The target was an LtfC/p132/Gp6 beta-sandwich domain-containing protein from Nocardia.

Target sequence: MAESCCTPLVTGSGNAPGELRVNVVCGDPINLSFRRCGGWPGDTTATLRLAHPWDWSATIAGTIVGEYLTFHIPPDDARQIPRDAVASIHLEHPGVDPYTWLSGRVHHRGGCC

Starting antibody Fv, with each chain numbered sequentially: VH: QVQLVQSGAEVKKPGASVKVSCKASGYNFLDHDIEWVRQAPRQGLEWMGEIILYKDSTRLNQKFKDRVTMTRDTSTSTVYMELSSLRSEDTAVYYCARGEIYYPMDYWGQGTLVTVSS VL: DIVMTQTPLSLSVTPGQPASISCRSSQSVLFLDFLNLLYWYLHKPGQPPQLLIYEASNRFSGVPDRFSGSGSGTDFTLKISRVEAEDVGVYYCMQSLQPPPTFGGGTKVEIK

Predicted complex (target, then binder):
Amino acid sequence: MAESCCTPLVTGSGNAPGELRVNVVCGDPINLSFRRCGGWPGDTTATLRLAHPWDWSATIAGTIVGEYLTFHIPPDDARQIPRDAVASIHLEHPGVDPYTWLSGRVHHRGGCC
Amino acid sequence: QVQLVQSGAEVKKPGASVKVSCKASGYNFLDHDIEWVRQAPRQGLEWMGEIILYKDSTRLNQKFKDRVTMTRDTSTSTVYMELSSLRSEDTAVYYCARGEIYYPMDYWGQGTLVTVSS
Amino acid sequence: DIVMTQTPLSLSVTPGQPASISCRSSQSVLFLDFLNLLYWYLHKPGQPPQLLIYEASNRFSGVPDRFSGSGSGTDFTLKISRVEAEDVGVYYCMQSLQPPPTFGGGTKVEIK
Repeated sequence: MAESCCTPLVTGSGNAPGELRVNVVCGDPINLSFRRCGGWPGDTTATLRLAHPWDWSATIAGTIVGEYLTFHIPPDDARQIPRDAVASIHLEHPGVDPYTWLSGRVHHRGGCC
Repeated sequence: QVQLVQSGAEVKKPGASVKVSCKASGYNFLDHDIEWVRQAPRQGLEWMGEIILYKDSTRLNQKFKDRVTMTRDTSTSTVYMELSSLRSEDTAVYYCARGEIYYPMDYWGQGTLVTVSS
Repeated sequence: DIVMTQTPLSLSVTPGQPASISCRSSQSVLFLDFLNLLYWYLHKPGQPPQLLIYEASNRFSGVPDRFSGSGSGTDFTLKISRVEAEDVGVYYCMQSLQPPPTFGGGTKVEIK
């Protein structure tokens, strides 16, 4: 059963980021998947940044295979993410200034970690 | 409906300790942090630290880290802040406040006056 | 520590008139180039402090729409479009970008 693959890609500086939600479920890894119809621009790099202003940050490189951009965070790393962390995905293409594509918050579900 | 109720006023001598309680109600106790702020007479508000309830860990203002202990009792939904080696400069109203992802210190307790005098 | 400077120190306002309070930080409180970690509190006489505005411009639950926050980086403003008797108290800005979180010195608002 195929699903919509037409997630719009908004490019360029000056545009507001789209909404990102990262759910942390105690004991689970985090897997984010984004599909772009027709594939991603050549030589695109993507970075997921998770940060708390006072004491914590992590940067996860995205993997592009075909039309899919994915991020993976193992369970042991996922449980270290503070409840009040800010999340953002940054894209970089050759010849284009890097920009924030999506931003939002981390949400803890299940209550245990 | 969120409510933080603090223990009553205290008078202490220099060198003593004080333990102020903060009882939370109206929400799931472990879902939020508790922060402590004080206000000395004619002074600004000063953050003392926080207890991160879901982890039972603390972040303390370096100014106080050797003198402040924060603990919790989940069975009574109560947080305690203990300040030791009291000095006259520690005379202040001490507040607890609830923390949240987007709104640190969204609900505050009524305050507890601690007076340190010889 | 980030120093927060409020002006004016006090403000005497005729009921129904607007009021404006300035808060300046000694360095930017902008997190990740998009999020201003700047908050406004009101301490009314005889009550606990209450949150009014979070992240520079968002009204907290139950706060009347006559309160609005604006600004970015180092310069922030709280506006009250029509001051009412219940708005009397001391207003504080606070930053949470860097520990320790720090407060402005306060602005006392009273009715003439």

All structures and binding outcomes described here came from prediction, and none was measured.

## Mutant 1

Heavy-chain Ile101Leu (CDR-H3) was combined with light-chain Phe34Trp (CDR-L1) and Pro99Leu (CDR-L3). On the target, Ile101 had contacted Arg83, Asp84 and Arg105, Phe34 had met Ser103, and Pro99 had rested against Trp54. With these mutations, binding was expected to increase over the starting design, and the mutant became the parent.

Leu101 lay against target Pro53 and Asp84, making a backbone hydrogen bond to the latter. Trp34 covered target Val86, Ser103 and Gly104, while Leu99 stayed on Trp54. The broader indole may have suited the strand surface, although no mutation was isolated.

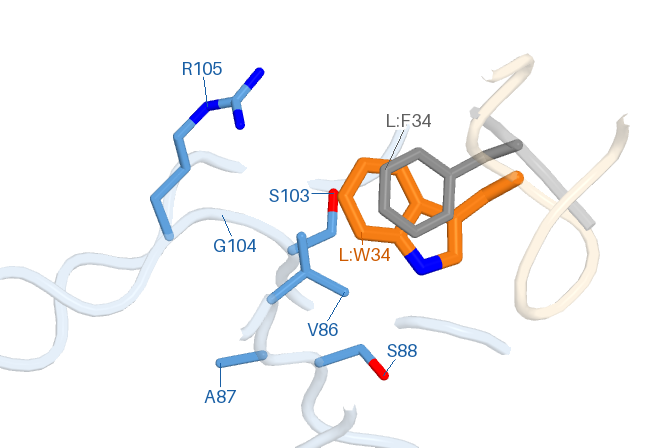
Light-chain Phe34Trp, with the old side chain gray, the new one orange and target residues, including Val86, Ser88, Ser103 and Gly104, blue. Here and below, any dashes link polar atoms that lie close in one sampled model; a bond that most other predictions lack is treated as absent in the text.

## Mutant 2

Heavy-chain Leu30Lys changed a CDR-H1 residue that only grazed target Arg83. According to the model, it likely had no effect on binding, and the parent was kept. Lysine was equally peripheral, which probably explained the tolerance.

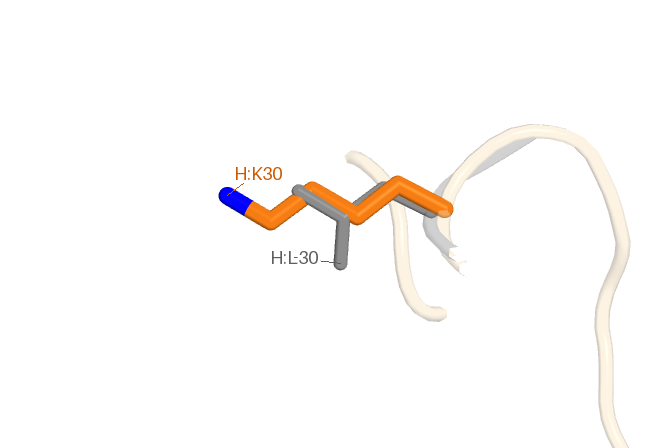
Heavy-chain Leu30Lys, with the parent overlaid on the new pose and no target residue near enough to draw.

## Mutant 3

Heavy-chain Leu101Gln replaced the leucine lying against target Pro53 and Asp84. It seemed inconsequential for predicted binding and was not retained. Glutamine instead hydrogen-bonded to the backbone of target Arg83 and Val106, so polar contacts may have offset the lost packing.

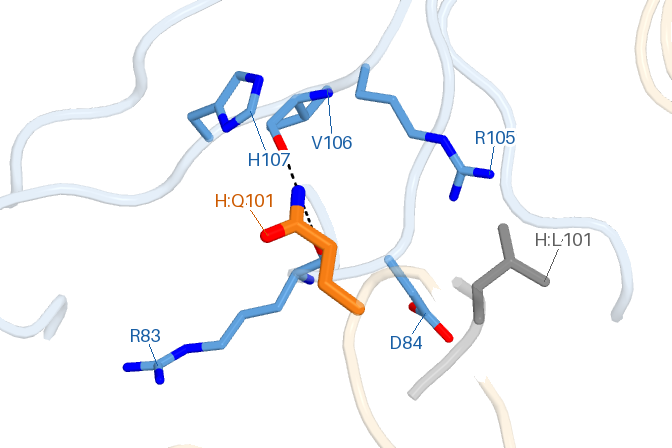
Heavy-chain Leu101Gln near target Arg83, Asp84 and Val106, with the parent overlaid on the new pose.

## Mutant 4

Heavy-chain Arg59Phe (CDR-H2) replaced an arginine that lay against target Trp54 and formed a salt bridge with Asp55. Binding was expected to increase relative to the parent, and the mutation was carried forward.

Phe59 contacted target His52, Trp54 and Asp55. Elsewhere, light-chain Trp34 gained a hydrogen bond to target Ser88, and light-chain Leu35 met target Val86. A ring against this partly aromatic patch was apparently worth more than the salt bridge.

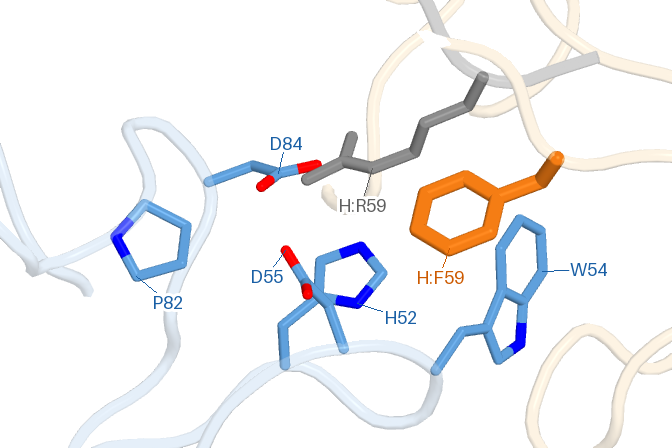
Heavy-chain Arg59Phe with target His52, Trp54 and Asp55.

## Mutant 5

Heavy-chain Glu50Lys (CDR-H2) was paired with light-chain Leu32Lys (CDR-L1). Glu50 had scarcely reached target Trp54, whereas Leu32 had packed against target Arg49 and Ala51. The model indicated that the pair likely diminished binding, and it was dropped.

In a shifted pose, Lys50 met target Trp54 and formed a salt bridge with Asp84, but Lys32 kept only marginal contacts. Heavy-chain Phe59 also lost target His52 and Asp55. A positive charge near target Arg49 may have been unwelcome, though either mutation could have been responsible.

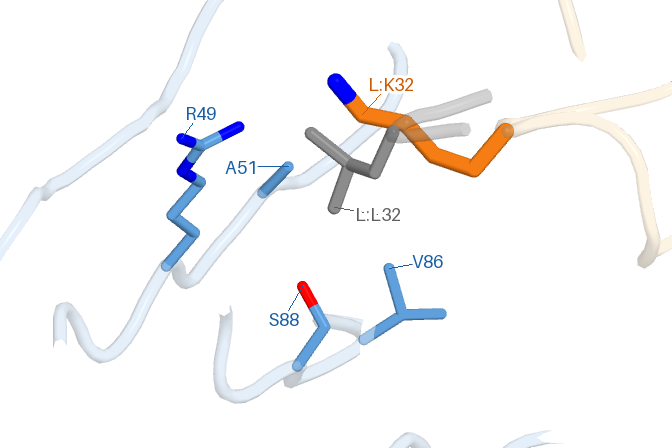
Light-chain Leu32Lys with target Arg49, Ala51 and Val86.

## Mutant 6

Light-chain Leu32Gln and Glu55Trp (CDR-L2) replaced the leucine on target Arg49 and Ala51 and a glutamate paired with target Arg105. Together they appeared inconsequential for modelled binding, and the parent stood. Gln32 kept the Ala51 contact and made a backbone hydrogen bond to Arg49, while Trp55 reached target Val86. These contacts perhaps compensated for the salt bridge.

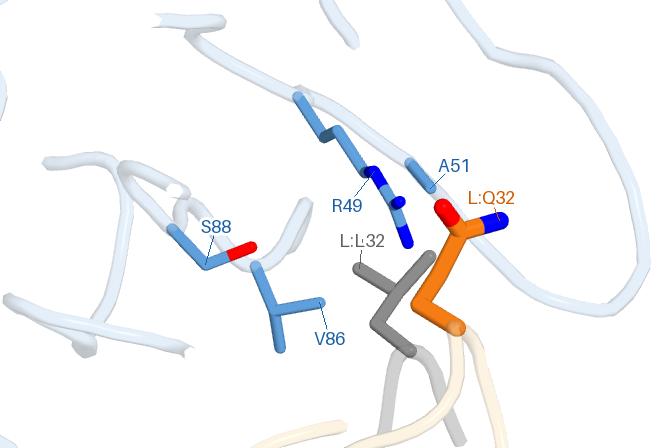
Light-chain Leu32Gln with target Arg49, Ala51 and Val86.

## Mutant 7

Light-chain Leu32Phe was combined with Leu99Tyr and Pro101Asn in CDR-L3. Leu32 had contacted target Arg49 and Ala51, and the other two had lain against target Trp54. Binding was expected to decrease sharply, and the parent was kept. The complex could not be placed reliably, so contacts offered no explanation. Crowding by larger rings or loss of the proline's rigidity remained conjectures.

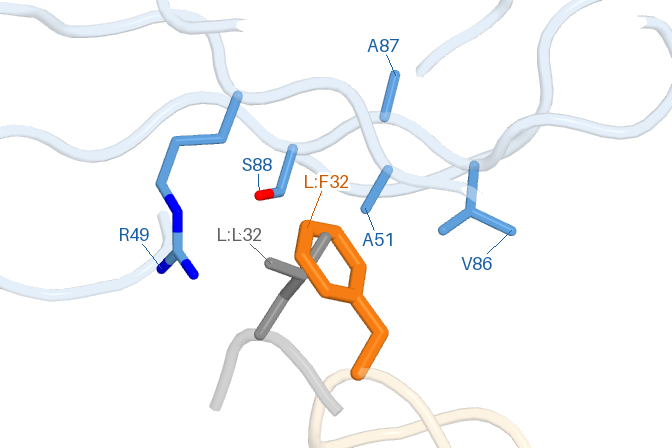
Light-chain Leu32Phe with target Arg49, Ala51 and Val86.

## Mutant 8

Heavy-chain Phe59Val and Tyr102Asp (CDR-H3) accompanied light-chain Pro101Ile. On the target, Phe59 had covered His52, Trp54 and Asp55, Tyr102 had packed against and hydrogen-bonded to Arg105, and Pro101 had met Trp54. By the model's account, the set likely left binding unchanged, and it was not adopted.

The pose moved, leaving Val59 only brushing target Trp54, while Ile101 kept that contact and Asp102 formed a salt bridge with target Arg105. This bridge and new CDR-H1 contacts may have balanced the lost aromatic packing.

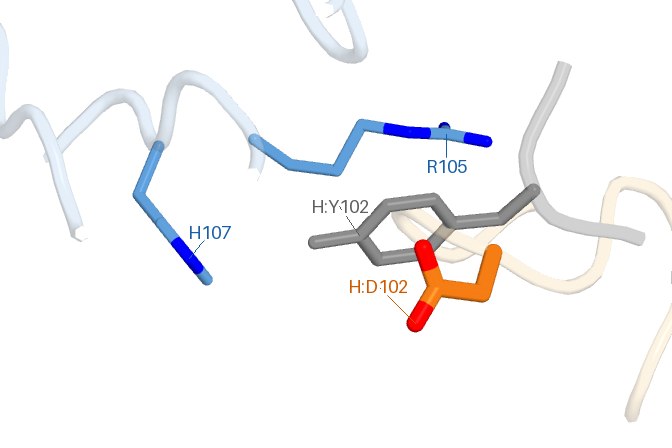
Heavy-chain Tyr102Asp with target Arg105 and His107.

## Mutant 9

Heavy-chain Tyr54Ala (CDR-H2) was paired with light-chain Gln98Phe (CDR-L3). The tyrosine had rested on target Arg83, and the glutamine had skimmed target Trp54. The pair seemed unfavorable to predicted binding and was discarded.

Ala54 made no stable contact, Phe98 remained marginal, and light-chain Trp34 lost its hydrogen bond to target Ser88 and its packing against Thr100. Removing the ring from Arg83 was a plausible cause, though not isolated here.

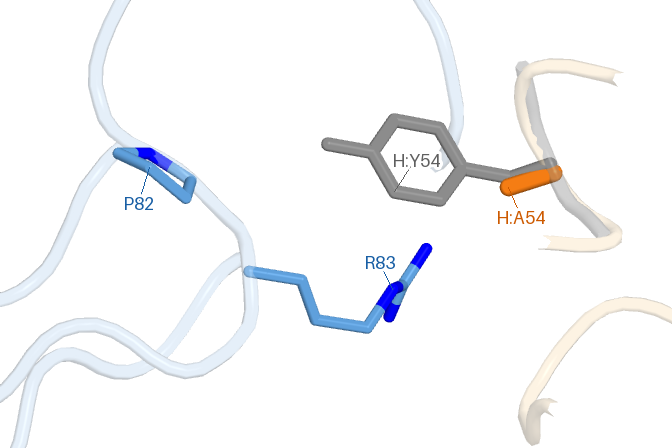
Heavy-chain Tyr54Ala with target Pro82 and Arg83.

## Mutant 10

Heavy-chain Leu30Asp was combined with light-chain Ser96Gly (CDR-L3). Leu30 had grazed target Arg83, and Ser96 had made a backbone hydrogen bond to target Trp54. Binding was expected to increase, and both mutations entered the parent.

Neither position changed its contacts, but heavy-chain Tyr54 gained a hydrogen bond to the backbone of target Arg83. Longer-range attraction to that arginine or a small loop adjustment might have helped, but the direct contacts did not settle the cause.

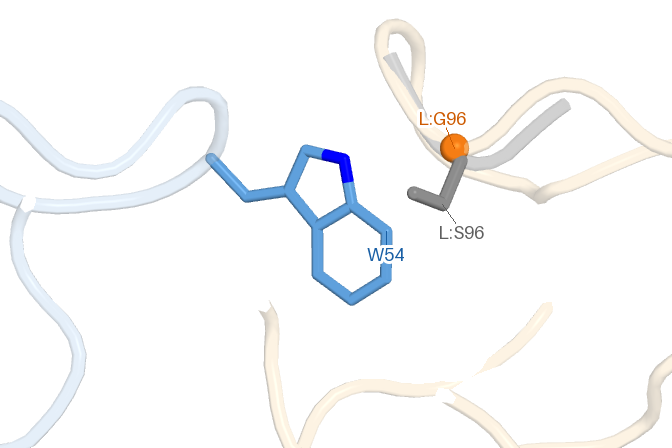
Light-chain Ser96Gly with target Trp54.

## Mutant 11

Heavy-chain Glu100His (CDR-H3) removed a negative charge close to target Asp84. The model suggested that it likely had no effect on binding, so the parent was unchanged. Histidine packed against Asp84, and the level outcome implied that the like charges had cost little.

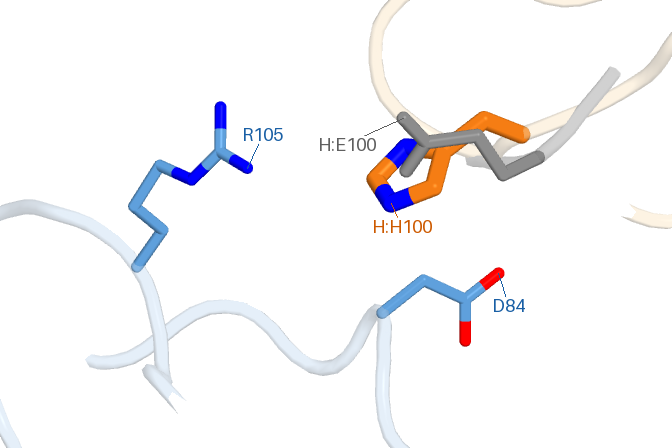
Heavy-chain Glu100His with target Asp84 and Arg105.

## Mutant 12

Heavy-chain Tyr102Glu replaced a tyrosine that, in this parent, contacted target Asp84, Val86 and Arg105 and hydrogen-bonded to the backbone of Ala85 and Val106. It appeared favorable to computed binding and was carried forward.

Glu102 lay along target Arg105 and formed a salt bridge with it. Charge pairing apparently outweighed the loss of both the tyrosine's wider contacts and the backbone hydrogen bond between light-chain Gly96 and target Trp54.

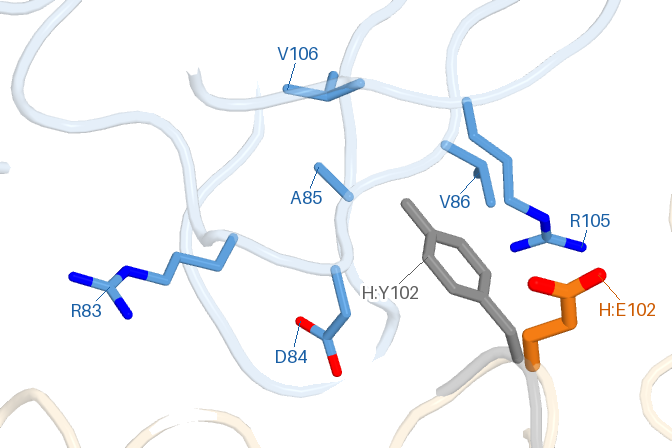
Heavy-chain Tyr102Glu with target Asp84, Val86 and Arg105.

## Mutant 13

Heavy-chain Tyr54Ala was made alone, at a tyrosine that now both packed against target Arg83 and hydrogen-bonded to its backbone. Binding was expected to decrease relative to the parent, and tyrosine was retained. Alanine hardly reached Arg83, although light-chain Gly96 regained its bond to target Trp54. Consistent with mutant 9, the tyrosine's hold on Arg83 seemed to matter.

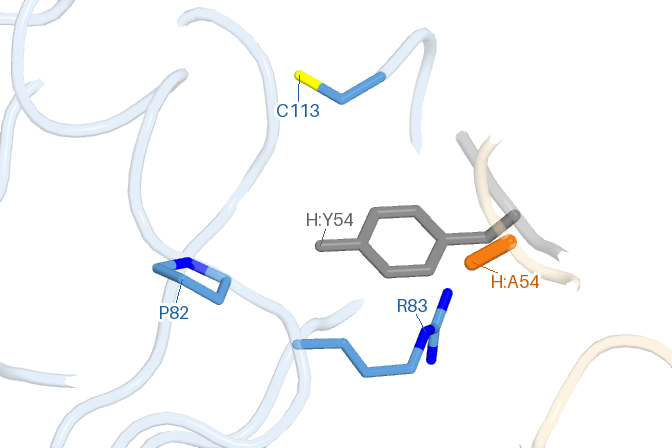
Heavy-chain Tyr54Ala with target Pro82, Arg83 and Cys113.

## Mutant 14

Heavy-chain Glu100Asp accompanied light-chain Trp34Ile and Gly96Ile. Trp34 had spanned target Val86, Ser88, Thr100, Ser103 and Gly104, hydrogen-bonding to Ser88. Glu100 had only brushed target Asp84, as Gly96 had Pro53 and Trp54. According to the model, the combination likely diminished binding, and it was dropped.

Ile34 kept only target Thr100, Asp100 sat against the like-charged target Asp84, and heavy-chain Glu102 lost its salt bridge. Ile96 gained a backbone hydrogen bond to target Trp54 as light-chain Leu97 lost one. Reduced strand coverage and charge repulsion could both have contributed.

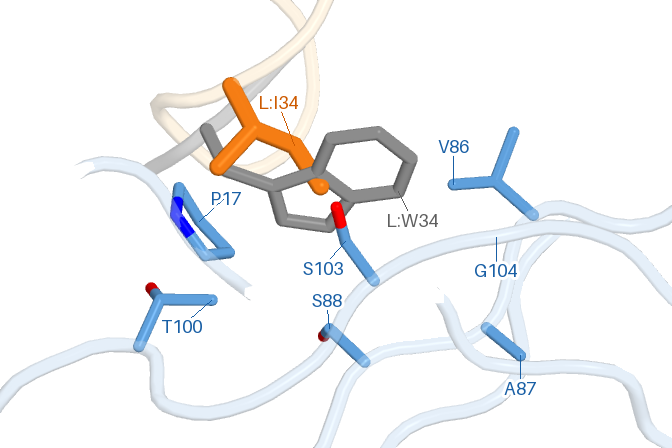
Light-chain Trp34Ile with target Val86, Ser88, Thr100 and Ser103.

## Mutant 15

Heavy-chain Glu102Asp and light-chain Leu35Ile (CDR-L1) altered residues contacting target Arg105 and Val86, respectively. Placed in the parent, they seemed strongly unfavorable to predicted binding and were not kept.

Asp102 retained the salt bridge but not the packing, and Ile35 still met Val86. Light-chain Leu32 and Asp33 lost target Arg49, heavy-chain Leu101 lost target Pro53, and heavy-chain Glu50 approached the like-charged target Asp84. Despite new CDR-H1 bonds to target Arg83, the shorter acid or the beta-branched isoleucine may have disturbed the wider fit.

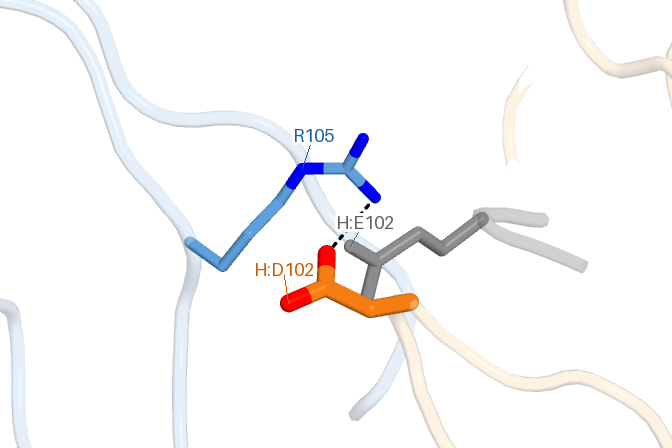
Heavy-chain Glu102Asp with target Arg105.

## Final design

Mutant 12 was the best overall. It carried heavy-chain Leu30Asp, Arg59Phe, Ile101Leu and Tyr102Glu, with light-chain Phe34Trp, Ser96Gly and Pro99Leu. Its predicted binding was far better than that of the starting design, and its interface was modelled with moderate confidence.

Final sequence: VH: QVQLVQSGAEVKKPGASVKVSCKASGYNFDDHDIEWVRQAPRQGLEWMGEIILYKDSTFLNQKFKDRVTMTRDTSTSTVYMELSSLRSEDTAVYYCARGELEYPMDYWGQGTLVTVSS VL: DIVMTQTPLSLSVTPGQPASISCRSSQSVLFLDWLNLLYWYLHKPGQPPQLLIYEASNRFSGVPDRFSGSGSGTDFTLKISRVEAEDVGVYYCMQGLQLPPTFGGGTKVEIK

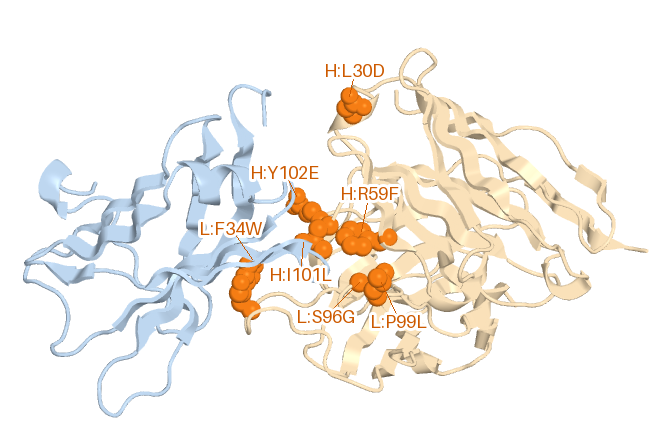
The final complex, with the target pale blue, the binder pale orange and side chains differing from the start as orange spheres.

## What the predictions favored

The predictions favored nonpolar cover for two target patches. Around Pro53 and Trp54, this came from heavy-chain Trp47, Phe59 and Leu101 and light-chain Phe31, Leu37, Leu99 and Pro101, with phenylalanine preferred to arginine at heavy-chain 59. On the strands bearing Val86, Ser88 and Ser103, the favored designs had a broad tryptophan at light-chain 34, though that position was never varied alone.

The target's arginines were best met by aromatic or acidic partners: heavy-chain Tyr54 and Asp31 at Arg83, heavy-chain Glu102 at Arg105, and light-chain Asp33, beside Leu32, at Arg49. The heavy chain tolerated lysine at 30, histidine at 100 and glutamine at 101.

The clearest change to avoid was truncating heavy-chain Tyr54. The predictions also disfavored combinations that put lysines at heavy-chain 50 and light-chain 32, shrank light-chain Trp34, remodelled light-chain 32, 99 and 101 together, or joined the seemingly conservative heavy-chain Glu102Asp and light-chain Leu35Ile.